# Side-chain replacements in a minibinder against AtoC

The target is AtoC from a Bacteroidota bacterium, possibly a single domain of the protein.

Target sequence: MLIDDNEIDNFINEKMIEGCAFADTVYVHTGGRSGLEFLQNVARIESAGPELIPGVIFLDINMPMMDGFQFLDEFDKLPEKIKSSTKIVILTTSINPVDLESAEKNKQVVAFMNKPLTREHLDSL

Starting minibinder: SAERRRANASFEVNIATDVQKKFGPGNKAVLKVLKAIDKAGGDYKKAAKSVEKIVKKSGEKNKLVIAAFKYIIKVLKKAANQ

A model of the two together, with the target as the first chain:
Amino acid sequence: MLIDDNEIDNFINEKMIEGCAFADTVYVHTGGRSGLEFLQNVARIESAGPELIPGVIFLDINMPMMDGFQFLDEFDKLPEKIKSSTKIVILTTSINPVDLESAEKNKQVVAFMNKPLTREHLDSL
Amino acid sequence: SAERRRANASFEVNIATDVQKKFGPGNKAVLKVLKAIDKAGGDYKKAAKSVEKIVKKSGEKNKLVIAAFKYIIKVLKKAANQ
Repeated sequence: MLIDDNEIDNFINEKMIEGCAFADTVYVHTGGRSGLEFLQNVARIESAGPELIPGVIFLDINMPMMDGFQFLDEFDKLPEKIKSSTKIVILTTSINPVDLESAEKNKQVVAFMNKPLTREHLDSL
Repeated sequence: SAERRRANASFEVNIATDVQKKFGPGNKAVLKVLKAIDKAGGDYKKAAKSVEKIVKKSGEKNKLVIAAFKYIIKVLKKAANQ
């Protein structure tokens, strides 16, 4: 799953994921609320198999309305079947020390990467 | 085929990345052109024709976006001859 308000970055990152065959399906959201609502809906489906639950979320911190930290707070409230199946990777244009420190407090975040997504980034996961 | 899909995706990543590096952050008009390339599925002659049609209809006045369009068309035509 890609969560980023920049549509061109979403296009580039989606094509990199496809080119590496990293995932069969790429969910693309231009806002944190949209991504969260998708996960909440999947969580309500009792028969939802692992194919509906994203294995990895690439999350931009700097988004309007619901920023990446607000998304992380709401994600932490989701059922264990979502949280245990999903890794969060911060994917942003600039990693500043304050954002890095804040994101490290969230245990669902497994990595920090600079945009654009690269083959090397995907191979590390 | 998976090999063709990987090759086409690499081309799309390279051209989109180059456009942003050379001409600044893209806009919705640039995104529309990139999506037309993707829809052509590696048929670069078809992609070039589709992109030229989009550019002709866009009425774009931003010099950097116009330069990005010209660059994209040039790259597609070169790829179509290989």

All structures, and the direction of every change in binding, are computational predictions that no measurement has confirmed.

## Helices 1 and 2 around target I8 and F11

Round 1 makes the replacement L31F in binder helix 2, and the variant outperforms the starting design in silico. Like the leucine, the phenylalanine lies against target E7, I8 and F11, but binder T17 now reaches target I12 and binder K35 meets target F11. The larger ring may settle both helices against this hydrophobic patch. The variant becomes the parent sequence, on which further replacements are made.

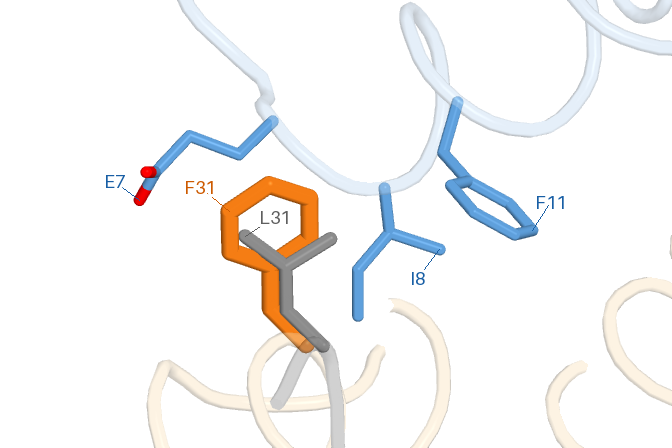
L31F beside target E7, I8 and F11, with the old side chain gray, the new one orange and target residues blue. The close-ups each come from a single predicted structure, whose polar contacts are dashed; only those that persist from model to model count as bonds in the text.

In round 2, Q20G in helix 1 underperforms the parent sequence by a wide margin. The glutamine rests on target I8, whereas the glycine variant cannot be placed reliably on the target. Glycine removes the side chain and loosens the backbone, which may destabilize the helix.

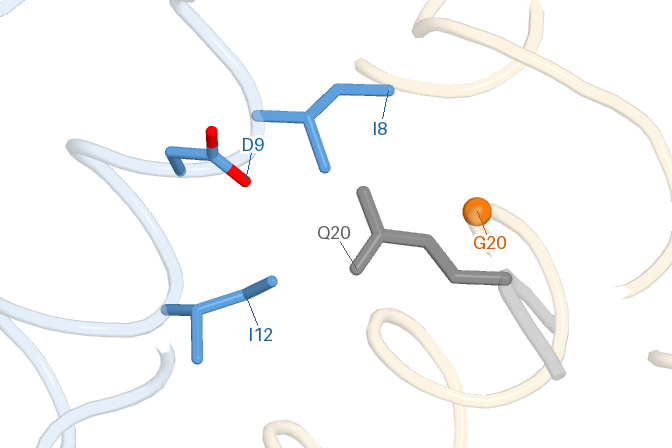
Q20G with target I8, D9 and I12.

Round 3 tests E12M, also in helix 1, which underperforms in silico. Methionine keeps the glutamate's contacts with target F11 and K15, yet binder A9, T17 and K35 lose hold of target E18, I12 and F11, respectively. An acidic side chain probably suits the neighborhood of the positively charged lysine better.

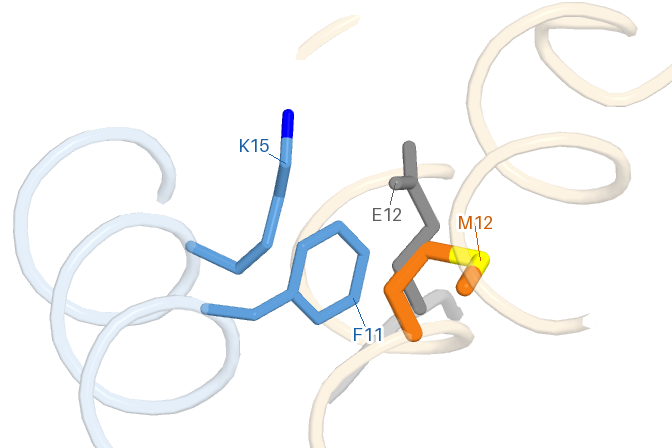
E12M with target F11 and K15.

Round 4 combines A9H in helix 1 with V30I, F31R and L34V in helix 2, and the result greatly underperforms. In the parent sequence, A9 sits against target K15 and E18, while the other three cover target I8, with F31 and L34 also on target F11. No dependable complex is predicted. Crowding at position 9 or a charge on the hydrophobic patch could be responsible, but the effects cannot be separated.

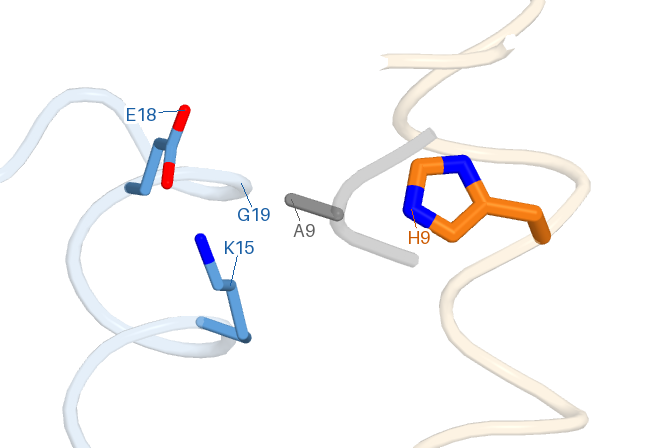
A9H near target K15, E18 and G19, with the variant superimposed on the parent's pose.

## Helix 1 near target M16 and G19

With S10L in helix 1, round 5 strongly outperforms the parent sequence in silico. The serine has no consistent partner, whereas leucine reaches target M16 and G19. A methionine beside a glycine plausibly offers both a nonpolar surface and room for a larger side chain. Although binder Q20 loosens its contact with target I8, S10L is carried forward with L31F.

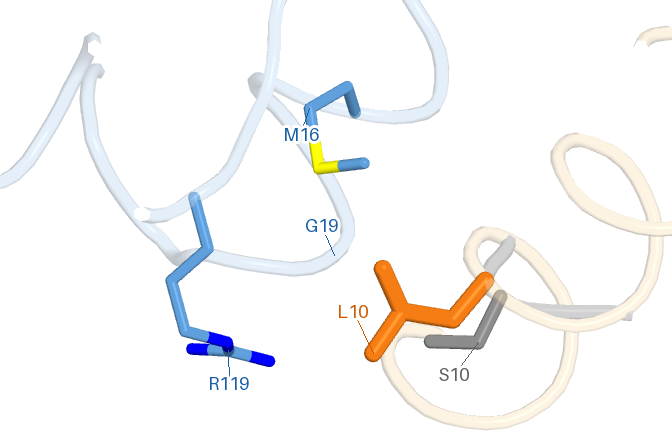
S10L with target M16, G19 and R119.

Round 6 introduces R6F, E12K and Q20N in helix 1 and L34R in helix 2, a set that underperforms heavily. Beforehand, R6 lies on target G19 and A21 and Q20 only grazes the target; afterwards, the binder's placement is uncertain. Likely liabilities are the lysine facing target K15 and the arginine displacing leucine from target I8 and F11, though neither is tested alone.

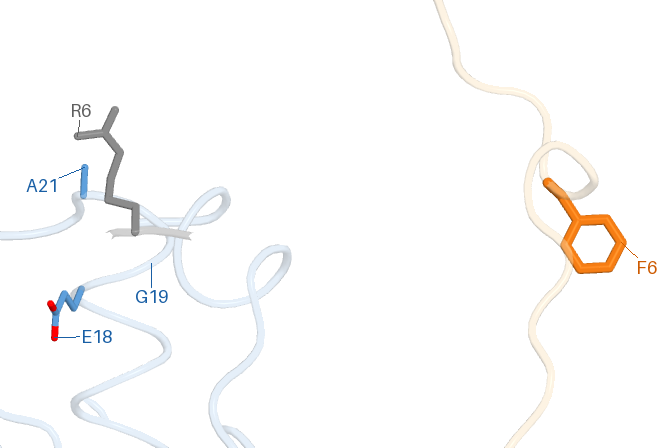
R6F near target E18, G19 and A21, with the variant overlaid on the parent's pose.

## The surface from target I8 to I12

L34Y, in round 7, performs on a par with the parent sequence and is not retained. Tyrosine covers target I8 and F11 as leucine does, while binder E12 loses its contact with target K15. This helix 2 site appears to accept a ring without profiting from it.

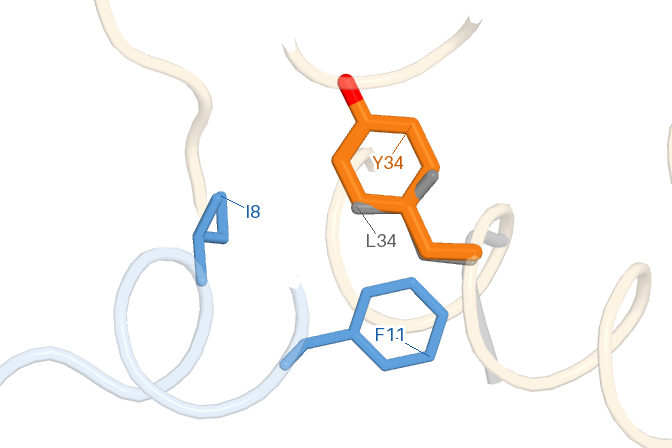
L34Y with target I8 and F11.

Round 8 places A16I in helix 1 and greatly underperforms in silico. Alanine fits against target I12, but isoleucine yields no credible arrangement of the two chains. Where a methyl group already reaches the target, a branched side chain probably forces the surfaces apart.

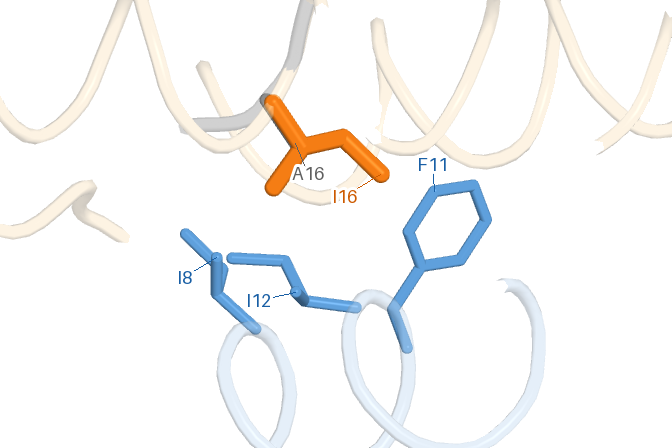
A16I near target I8, F11 and I12, with the variant superimposed on the parent's pose.

In round 9, Q20E leaves predicted performance essentially unchanged, and glutamine stays. The glutamine only brushes target I8, D9 and I12, and glutamate brings a like charge close to that aspartate. Any repulsion seems to cost little, perhaps because the site lies at the rim of the interface.

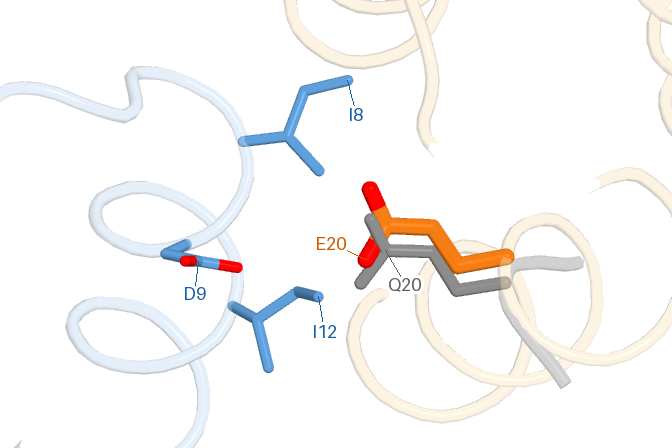
Q20E with target I8, D9 and I12.

## Helix 1 along target K15 and E18

Round 10 joins R6H, A9G and A16I in helix 1 to F31W in helix 2, and the combination underperforms by far. The original residues touch a stretch from target E7 to A21, and the variant has no reliable docked position. A16I is damaging alone and may be sufficient explanation, so little can be concluded about the others.

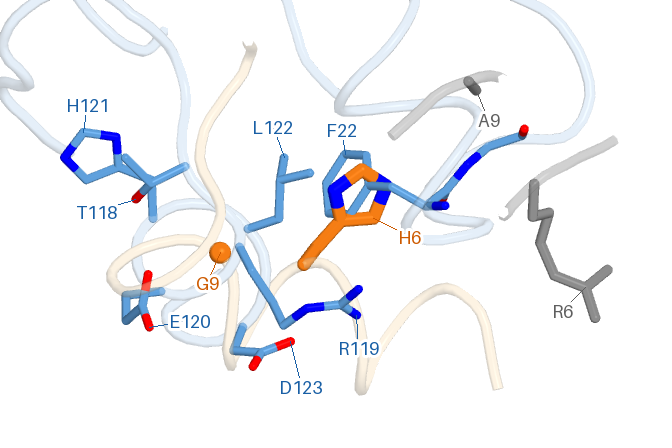
R6H and A9G, overlaid on the parent's pose, with target F22, A23 and T118 through D123.

The single replacement of round 11, A9Q, also underperforms severely in silico. Alanine nestles against target K15 and E18, while the glutamine variant gives no trustworthy complex. Although glutamine could in principle hydrogen-bond to these charged neighbors, there may be too little space for it.

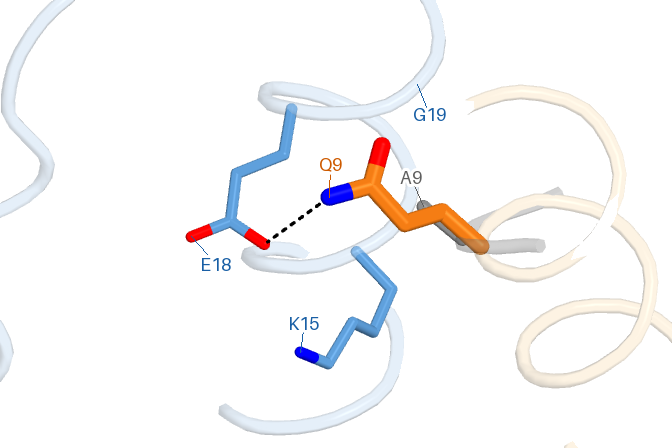
A9Q with target K15, E18 and G19.

Round 12 alters helix 1 with R5Y, L10F, V13I and Q20M, and underperforms by a large margin. Y5 lies against and hydrogen-bonds to target E18, which the arginine scarcely reaches. F10 stays on target M16 and G19, I13 stays on target K15 and M16, and M20 meets target I8. However, binder R6, A9 and T17 lose contact with target A21, E18 and I12, respectively. Added bulk may shift the helix, but the contacts do not clearly explain so large a decline.

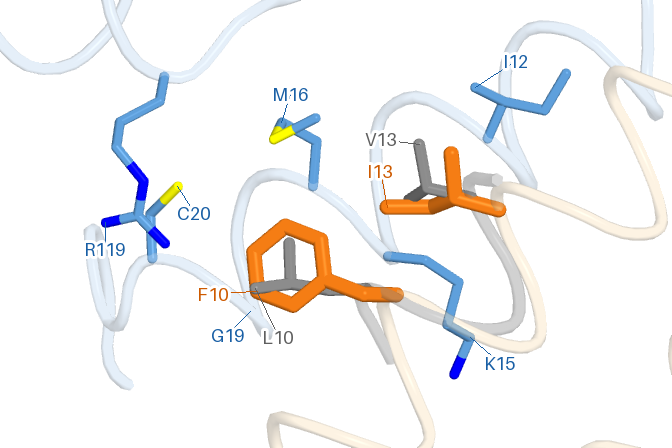
L10F and V13I with target I12, K15, M16, G19, C20 and R119.

## The flanks of target F11

In round 13, E12P greatly underperforms the parent sequence. Glutamate lies along target F11 and K15, and with proline no binding mode is predicted with confidence. Proline lacks the backbone amide hydrogen needed within a helix, so it probably distorts helix 1.

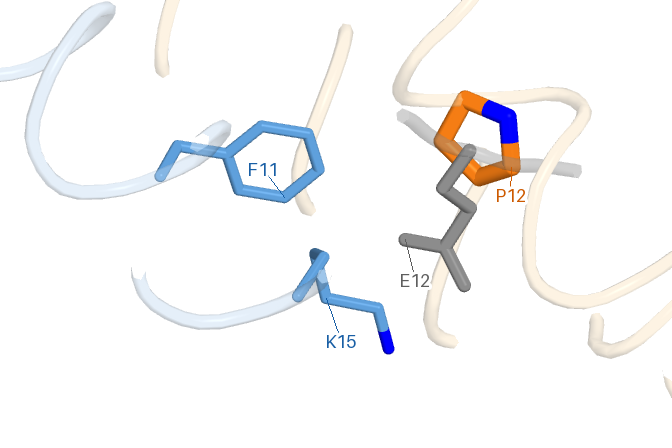
E12P with target F11 and K15.

Round 14 makes L34P in helix 2, which underperforms sharply in silico. The binder adopts a different pose, in which residue 34 touches target I45 instead of I8 and F11. A disrupted helix and the loss of the leucine's surface could both contribute.

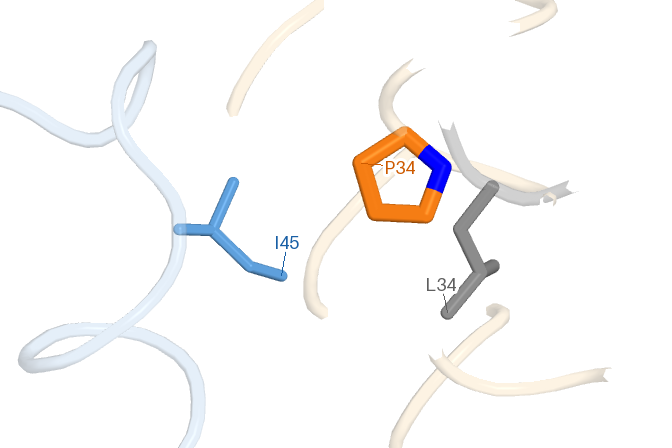
L34P near target I45, with the parent binder overlaid on the new pose.

L34A follows in round 15 and likewise underperforms by far. With the leucine that covers target I8 and F11 cut back, the binder finds no well-defined position. Because alanine favors helices, the likelier cause is lost hydrophobic bulk, which agrees with the tolerance of tyrosine here.

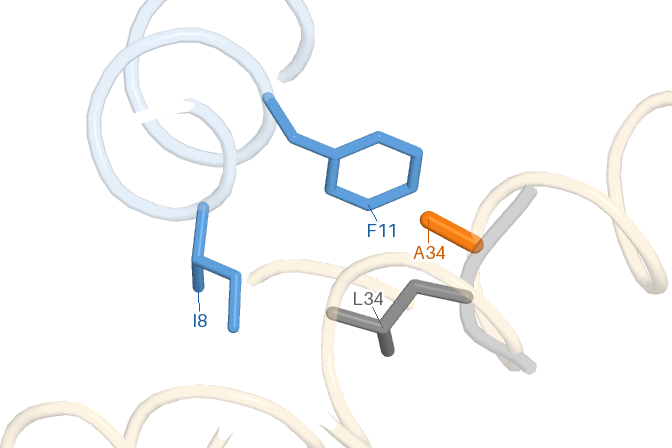
L34A near target I8 and F11, with the variant superimposed on the parent's pose.

## Helix 1 and the target loop at P116 and L117

Round 16 brings together R6M and V13Y in helix 1, F31L in helix 2 and L64K in helix 4, and it outperforms the parent sequence in silico. M6 adds target C20 to the arginine's contacts with target G19 and A21. Whereas valine touches target K15 and M16, Y13 lies on target I12 and M16 and hydrogen-bonds to the backbone of target L117. The restored L31 keeps target E7 and I8 but gives up F11, and position 64 has no stable contact before or after.

Elsewhere, binder A16 gains target F11 and binder Q20 gains target I12. Binder K28 loses its salt bridge to target E7, and binder L34 and K35 leave target I8 and F11, respectively. The tyrosine's reach to the loop is an attractive explanation, but no replacement is isolated. All four enter the parent sequence.

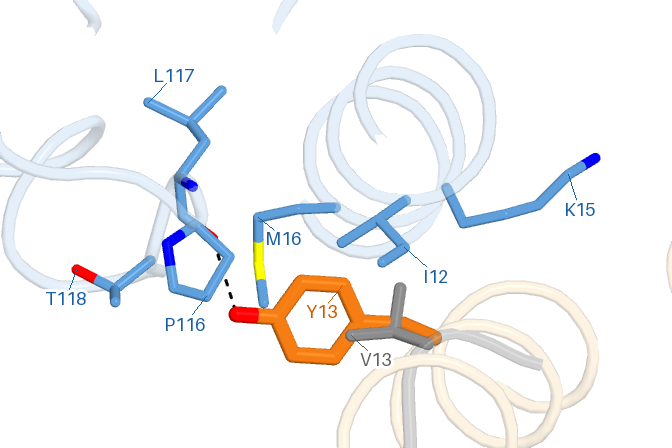
V13Y with target I12, K15, M16, P116, L117 and T118.

Round 17 tests Y13L in helix 1, N27S in a loop, and L31I and L34Y in helix 2; together they underperform in silico. L13 still touches target I12 and M16 but cannot make the hydrogen bond. Positions 27 and 31 keep their partners, Y34 adds target I8, and binder E12 and K35 form salt bridges with target K15 and E7. Meanwhile, binder L10, T17 and D38 no longer rest on target M16, P116 and F11, respectively. A weaker hold on the target loop may outweigh the gains, although Y13L cannot be singled out.

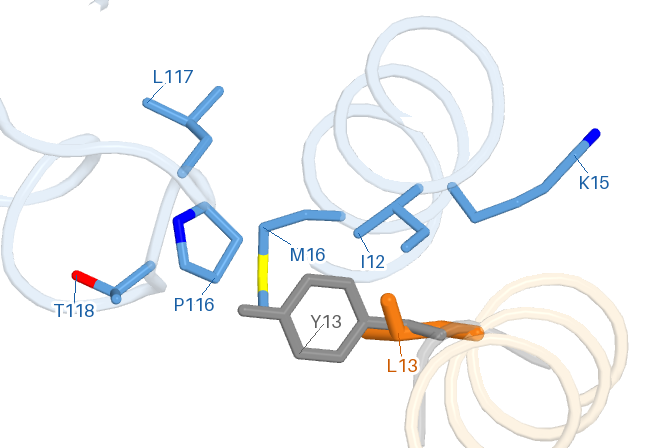
Y13L with target I12, K15, M16, P116, L117 and T118.

In round 18, T17I in helix 1 roughly matches the parent sequence and is not adopted. Both side chains are branched near the backbone, and both touch target I12 and P116. Any benefit from the extra nonpolar surface may be offset as binder A16 and Q20 lose target F11 and I12.

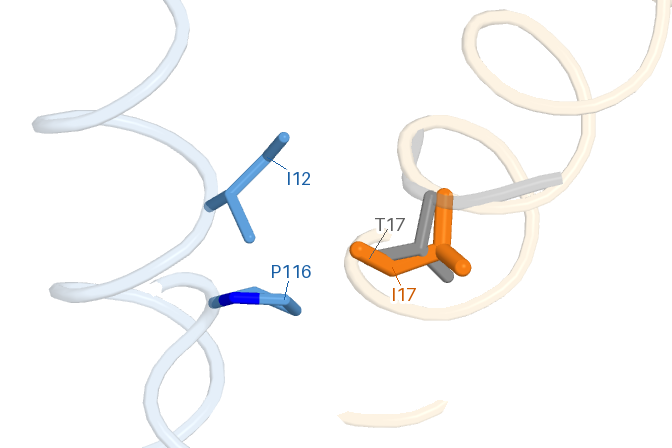
T17I with target I12 and P116.

## The interface as a whole

The best design is that of round 16, which far outperforms the start in silico and has a confidently predicted interface. It carries R6M, S10L, V13Y and L64K, with position 31 back at leucine.

Final sequence: SAERRMANALFEYNIATDVQKKFGPGNKAVLKVLKAIDKAGGDYKKAAKSVEKIVKKSGEKNKKVIAAFKYIIKVLKKAANQ

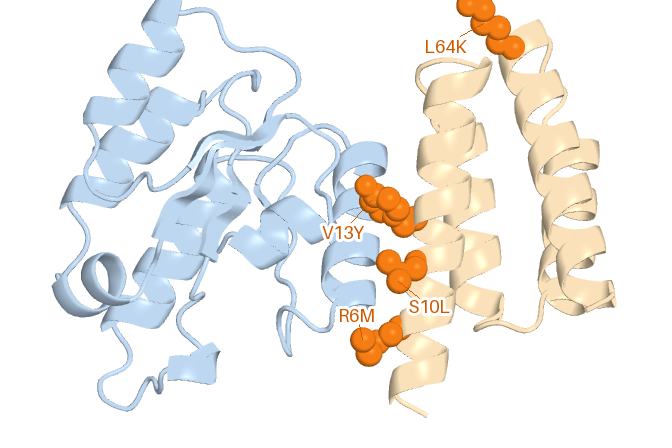
The final complex, with the target pale blue, the binder pale orange and side chains that differ from the start as orange spheres.

The predictions favor a binder whose first two helices cover the nonpolar strip of target I8, F11, I12 and M16. The clearest single gain comes from leucine at binder position 10, against target M16 and G19. Position 34 calls for a large hydrophobic side chain, leucine or tyrosine, on target F11, while V30 and a leucine or phenylalanine at position 31 cover target I8. Methionine at position 6 and a tyrosine at position 13 that reaches the target L117 backbone are favored as part of a combination.

Alanine is preferred at binder positions 9 and 16, where space appears tight. Glutamate is preferred at position 12, near target K15, with which the unvaried binder D38 forms a salt bridge. Position 17 accepts threonine or isoleucine, and position 20 glutamine or glutamate. The predictions argue against enlarging the two alanines, shrinking residue 34, or putting proline or glycine into the contacting helices, and less certainly against arginine facing target I8 and F11.